# Fitting a minibinder to a mannose-6-phosphate isomerase domain protein

How can a small helical protein grip a surface of strands and loops where charged and polar side chains surround only a little hydrocarbon? It has to cover the nonpolar patches without stripping water from charges that it leaves unpaired. That is the problem at this site on the target, a mannose-6-phosphate isomerase type II C-terminal domain-containing protein.

The target sequence, possibly a single domain, is: MIAVNTSVKVVKKPWGREEWLHHNDRYVMKKIVLRAGQRTSLQSHRVKHETNHIVSGKATLEIQDEQGVFQKFSLKAGDTYTVPQHRQHRLTAIKDVVMIETSTPEVDDVIRHQDDTGRGDGRIESEHVK

The 78-residue starting binder is: QKKVKFEDVIDLLRAADKNGQYKDLIKYLIKEYGGKKPKISEEEFDDLIEKFIIQNLDLAPIAGKGRDLFIEYYKEQQ

Co-folded model of the target and the binder:
């Protein structure tokens, strides 16, 4: 089946936005925009696997290694990272970031361990309003 | 690229600083840029913000708010 998406769902976030480029029962592709200085929640996923590619900007990734110890990575355009299940991770934009995320389809599978705006786990309904 | 007075940017941040939240950012900006040139461009300010965030990751949200204040001020000067 051929699918061409000429419009995208936009989910506004406290730190920027997600543009949902494609979503089916096997995978999700998103464009993610973070403003400089903004950061995602510190979060983990029970089932969701994701891979993120930096299209433009600069960022610092904080992510737990296999021993649960936080590591820091400096990322720039062209860099890619993968988040295994259960690993706490946070991305902080050093310069305005555009990145592409691909993931498994569990879009509501988010546990937020720290959030600058006090959001809870999972889907935040107000972010999905057109 | 247009420039604004560096002292005005510092005054803007001081005026917004209700709780000392911008104290470290202000100190950094004065140390790294103060006395070099009287005016600063958007690109120069963004470079300083980038360096500050790298050195002070936990203060990234404060630096981001400071950048937002600069951008708003910069637009008003156009």
């Amino acid at each position: 089946m051929i699918a061409v998406n000429t419009s995208v769902k936009v989910v506004k976030k406290p730190w920027g936005r997600e543009e949902w480029l494609h979503h089916n029962d096997r995978y999700v592709m998103k464009k993610i925009v973070l403003r400089a200085g903004q950061r995602t929640s510190l979060q983990s996923h029970r089932v969701k696997h994701e891979t993120n590619h930096i299209v433009s900007g600069k960022a610092t990734l904080e992510i737990q290694d296999e021993q649960g110890v936080f590591q820091k990575f400096s990322l720039k355009a062209g860099d890619t990272y993968t988040v295994p299940q259960h690993r706490q991770h946070r991305l902080t934009a050093i310069k305005d970031v555009v990145m592409i995320e691909t993931s498994t389809p569990e879009v509501d599978d988010v546990i937020r361990h720290q959030d600058d705006t006090g959001r809870g786990d999972g889907r935040i309904e107000s972010e999905h309003v057109k | 690229q247009k420039k604004v007075k560096f002292e005005d940017v510092i005054d803007l941040l001081r005026a917004a600083d209700k709780n000392g939240q911008y104290k470290d950012l202000i100190k950094y900006l004065i140390k790294e840029y103060g006395g070099k040139k009287p005016k600063i461009s958007e690109e120069e300010f963004d470079d300083l913000i980038e360096k500050f965030i790298i050195q002070n990751l936990d203060l990234a949200p404060i630096a981001g708010k400071g950048r937002d204040l600069f951008i708003e001020y910069y637009k008003e000067q156009q």

Structures and outcomes alike are computed rather than measured, with effects on binding inferred from modelled complexes. Each mutant carries replacements in the binder and is compared with the running best, initially the starting design.

## I54E

Q: What happens when Ile54 in helix 3 becomes glutamate?

A: The replacement is predicted to be tolerated. Glu54 keeps the contact with target Ile94 and adds a salt bridge to target Lys58, which may only repay the cost of desolvating the charges. The running best stays.

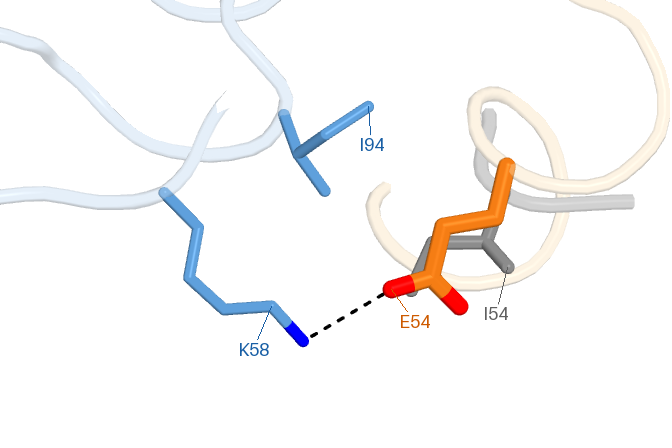
I54E beside target Lys58 and Ile94, with the old side chain gray, the new one orange and target residues blue. Here and below, any dashes link polar atoms that lie close in one sampled model; the text goes by what most predictions agree on, which may be fewer bonds.

## K39E

Q: Does reversing the charge of loop residue Lys39 matter?

A: The mutant scores about level and is not kept. Neither lysine nor glutamate touches the target consistently here.

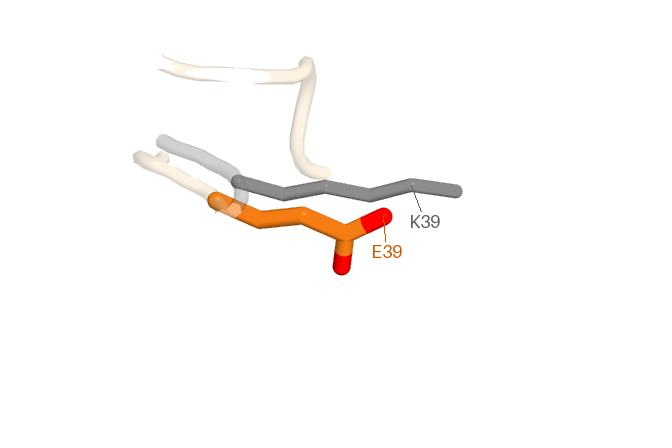
K39E, with no target residue near enough to draw.

## K2F, I54E and K75D

Q: What if I54E comes with K2F near the N-terminus and K75D in helix 4?

A: The modelled interface is essentially unchanged, and the running best stands. Glu54 rests against target Ile94 as isoleucine does, this time without a salt bridge. Positions 2 and 75 have no lasting target contacts.

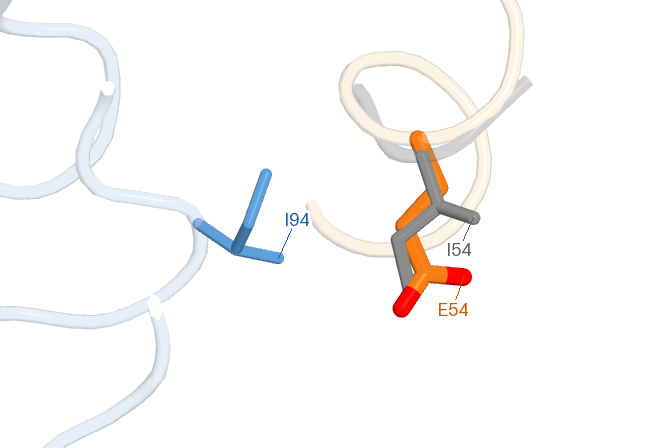
I54E beside target Ile94.

## E50V, L57Y and P61V

Q: How does tyrosine at loop position 57 fare with valines in helices 3 and 4?

A: The combination is predicted to be severely damaging. Originally, Glu50 pairs with target Lys58 and Lys95, Leu57 lies across target Thr60, Glu62, Lys72 and Thr92, and Pro61 meets target Arg39. The mutant cannot be placed reliably, and no single replacement can be blamed.

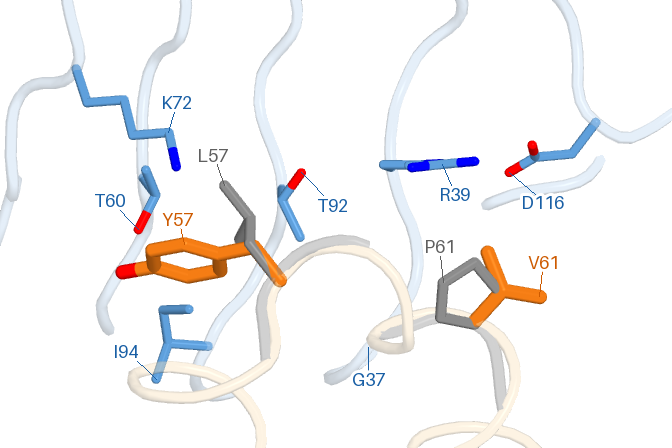
L57Y and P61V laid onto the earlier pose, near target Arg39, Thr60, Lys72 and Thr92.

## D11N, I30E and I40V

Q: What comes of changing helix 1, helix 2 and loop position 40 together?

A: The set is predicted to be tolerated but is not carried forward. None of these positions steadily engages the target, before or after.

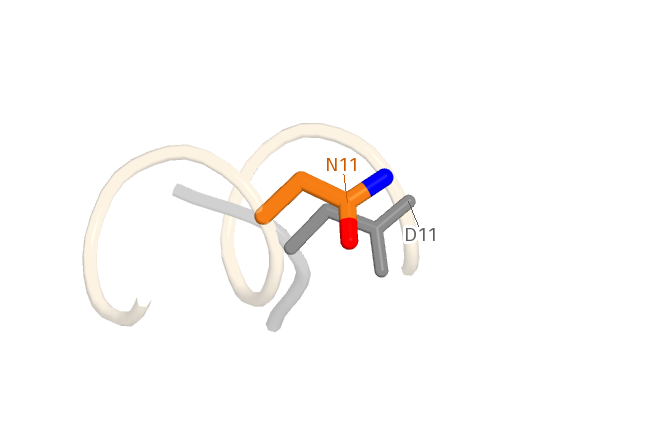
D11N, with no target residue within drawing range.

## R67Q

Q: What does glutamine do in place of Arg67 in helix 4?

A: This mutant is predicted to bind more weakly. Arginine lies against target Ala36 and forms a salt bridge with target Asp96, whereas the shorter, neutral glutamine only grazes Ala36. Binder Leu57 also loses target Glu62. Both reach and charge probably matter.

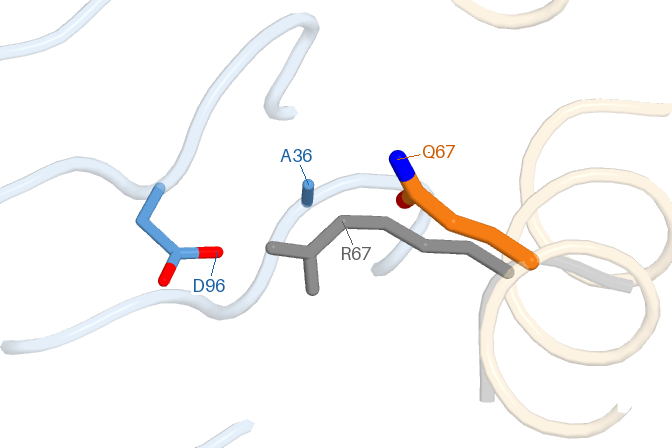
R67Q beside target Ala36 and Asp96.

## D47L, L57M and D58E

Q: How do L57M and D58E in the loop combine with D47L in helix 3?

A: The modelled interface deteriorates. Met57 retains target Thr60 and Thr92 but gives up Glu62 and Lys72. Position 58 still just brushes target Arg39, and position 47 has no steady partner. Flexible methionine may fill the site less well than branched leucine, though it is not tested alone.

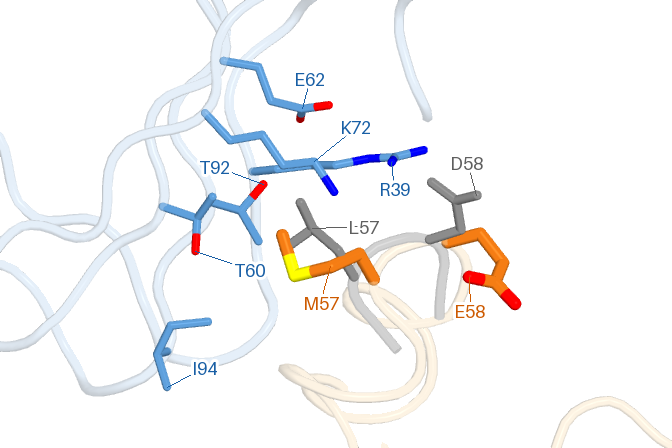
L57M and D58E near target Arg39, Thr60, Glu62, Lys72 and Thr92.

## A60S

Q: What follows from adding a hydroxyl to Ala60 in helix 4?

A: The mutant scores far below the running best. Alanine sits against target Gly37, while serine leaves no dependable binding pose. Glycine allows a close approach, so a hydroxyl here may be buried without a hydrogen-bond partner.

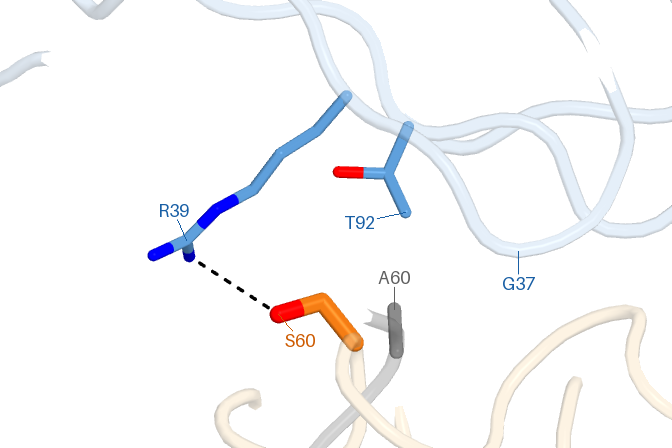
A60S near target Gly37, Arg39 and Thr92.

## I54K, A60L and R67L

Q: What about lysine in helix 3 with two leucines in helix 4?

A: Much weaker binding is predicted, with no trustworthy pose. The original residues contact target Ile94, Gly37, Ala36 and Asp96. Crowding at binder position 60 and loss of the Arg67 salt bridge are plausible causes, but the effects cannot be separated.

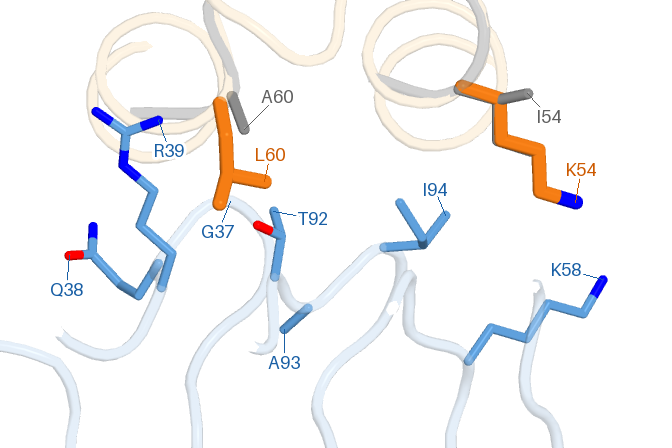
A60L and I54K laid onto the earlier pose, near target Gly37, Arg39, Lys58 and Ile94.

## E50F

Q: How does phenylalanine fare in place of Glu50 in helix 3?

A: It is predicted to be highly damaging. Glutamate bridges target Lys58 and Lys95 and leans on target Ile94. With phenylalanine the binder's placement becomes uncertain, perhaps because the rigid ring is too bulky for this spot.

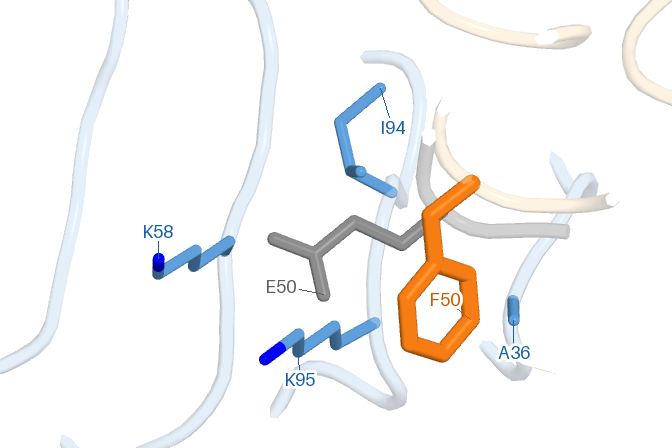
E50F near target Ala36, Lys58, Ile94 and Lys95.

## P61Q

Q: What if Pro61 in helix 4 becomes glutamine?

A: The mutant scores below the running best. It trades proline's packing against target Arg39 for a contact with target Asp116 and a backbone-to-backbone hydrogen bond with target Gly37. These apparently do not make up for the ring's fit or rigidity.

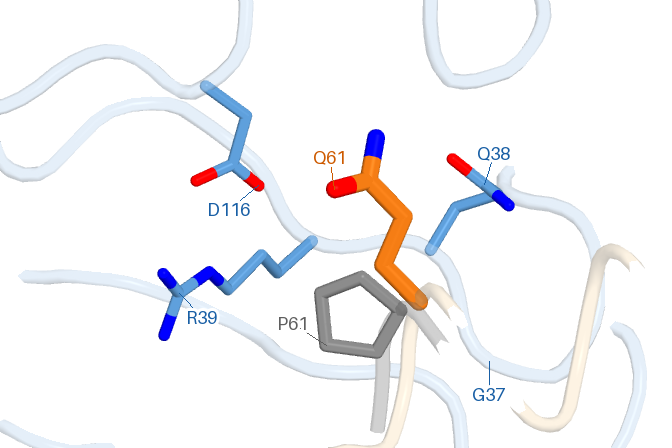
P61Q near target Gly37, Gln38, Arg39 and Asp116.

## P61S

Q: And what does serine do at that position?

A: The mutant is predicted to bind more weakly. Proline's contact with target Arg39 gives way to a pose too uncertain to interpret. The result fits the idea that proline helps shape the beginning of helix 4.

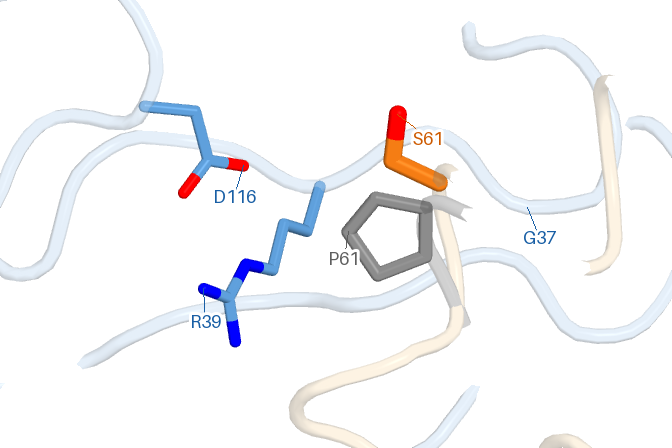
P61S near target Gly37, Arg39 and Asp116.

## E50A

Q: How does alanine fare in place of Glu50?

A: It is predicted to be advantageous, and this mutant becomes the running best. Ala50 still touches target Lys95, although the salt bridges to that residue and target Lys58 are gone. Exposed ion pairs often contribute little, and a small methyl group may let helix 3 settle more comfortably.

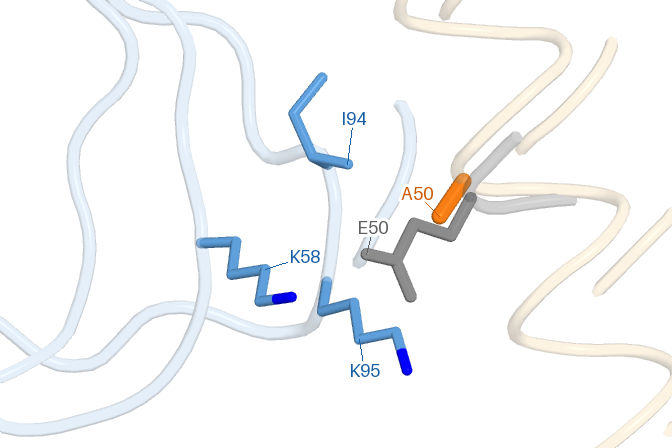
E50A beside target Lys58, Ile94 and Lys95.

## L57P

Q: With Ala50 in place, what does proline do at loop position 57?

A: The modelled interface deteriorates sharply. Proline keeps none of leucine's contacts with target Thr60, Glu62, Lys72 and Thr92. Binder Pro61 and Arg67 also lose their packing against target Arg39 and Ala36, respectively, suggesting that leucine anchors its neighbours.

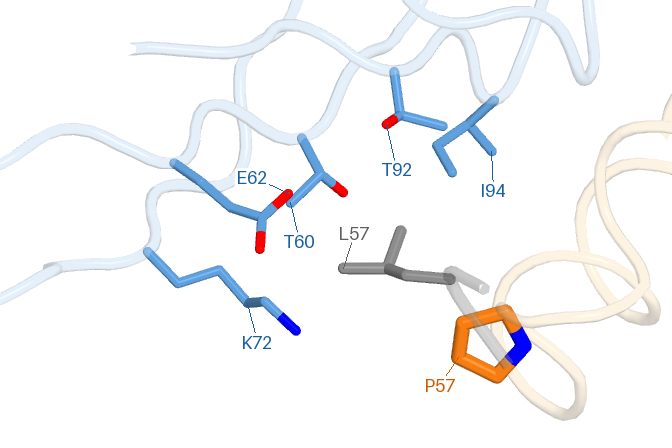
L57P near target Thr60, Glu62, Lys72 and Thr92.

## L57S

Q: What happens with serine there instead?

A: This mutant also scores far below the running best, losing the same contacts at positions 57, 61 and 67. Since serine lacks proline's backbone constraint, the missing leucine side chain is the likelier shared cause.

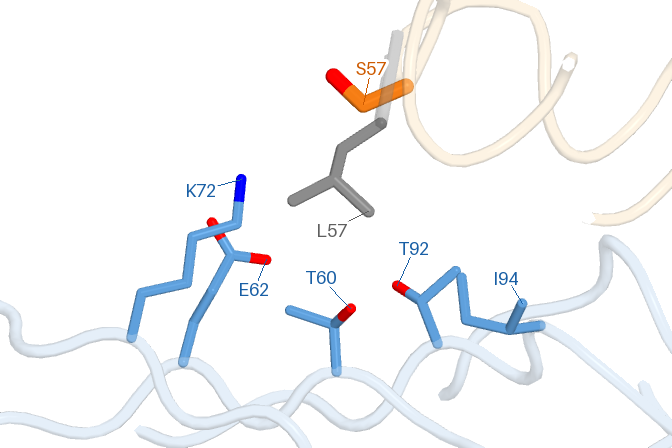
L57S near target Thr60, Glu62, Lys72 and Thr92.

## L13I, K23A and I54E

Q: What does I54E do alongside L13I in helix 1 and K23A in helix 2?

A: Predicted binding is about the same, so the set is not kept. Position 54 stays against target Ile94, which binder Ala50 now reaches too. Positions 13 and 23 make no stable target contact.

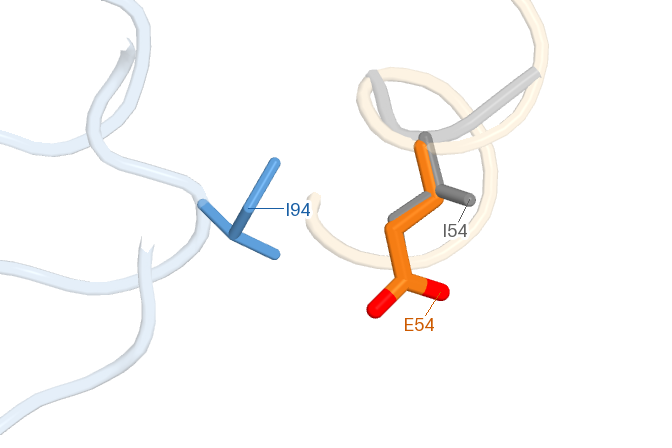
I54E next to target Ile94.

## A50G

Q: What happens when Ala50 becomes glycine?

A: The replacement is predicted to be damaging. Alanine's contact with target Lys95 disappears, and glycine merely skims target Ile94. The methyl group probably supplies both packing and helix stability.

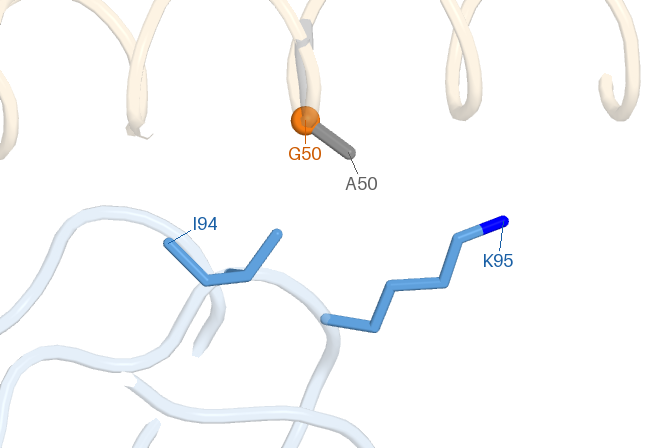
A50G beside target Ile94 and Lys95.

## D24N, E42R and I54E

Q: What does I54E do alongside D24N in helix 2 and E42R in helix 3?

A: The mutant is predicted to bind more tightly, and all three replacements are kept. Glu54 maintains the contact with target Ile94, which binder Ala50 also gains, while positions 24 and 42 have no steady partners. The same contact changes accompany L13I, K23A and I54E without benefit, so they do not explain this gain.

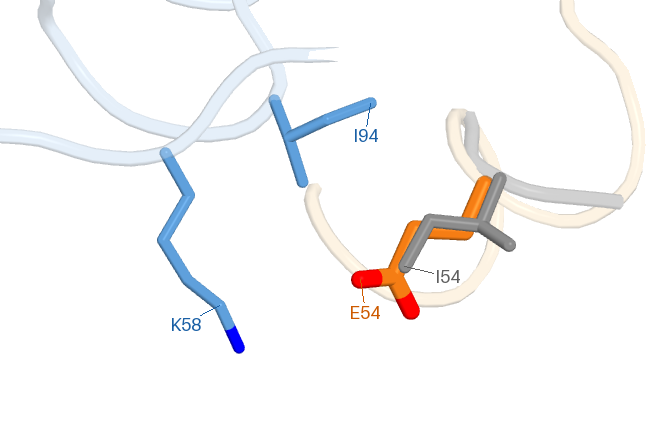
I54E near target Lys58 and Ile94.

## The resulting design: D24N, E42R, E50A and I54E

The overall best scores far above the starting design, and its sequence is: QKKVKFEDVIDLLRAADKNGQYKNLIKYLIKEYGGKKPKISREEFDDLIAKFIEQNLDLAPIAGKGRDLFIEYYKEQQ

Its confidently predicted interface also includes salt bridges from binder Asp47 to target Lys95 and from binder Asp68 to target Arg35.

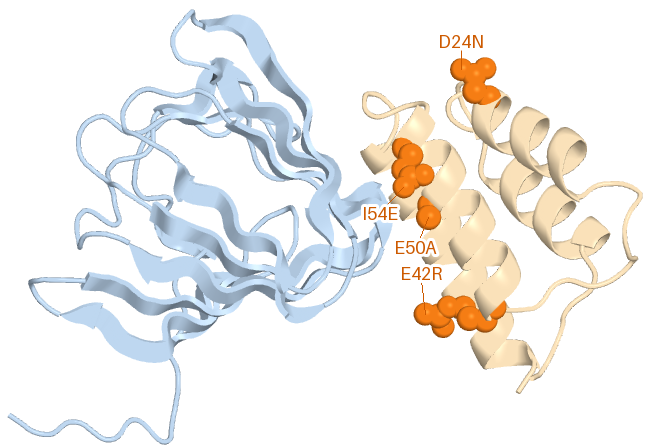
The final complex, with the target pale blue, the binder pale orange and side chains that differ from the start as orange spheres.

## What this target wants from a binder

The predictions favor leucine at binder position 57, spread across target Thr60, Glu62, Lys72 and Thr92. In helix 4 they favor Ala60 against target Gly37, Pro61 against target Arg39, and the long, positive Arg67 reaching target Ala36 and Asp96. Helix 3 covers target Ile94 with Ala50, Ile53 and either isoleucine or glutamate at 54.

The models argue against phenylalanine or glycine at 50, proline or serine at 57, serine at 60, glutamine or serine at 61, and glutamine at 67. An extra salt bridge or hydrogen bond does not by itself promise tighter predicted binding, and close fit appears to be the better guide.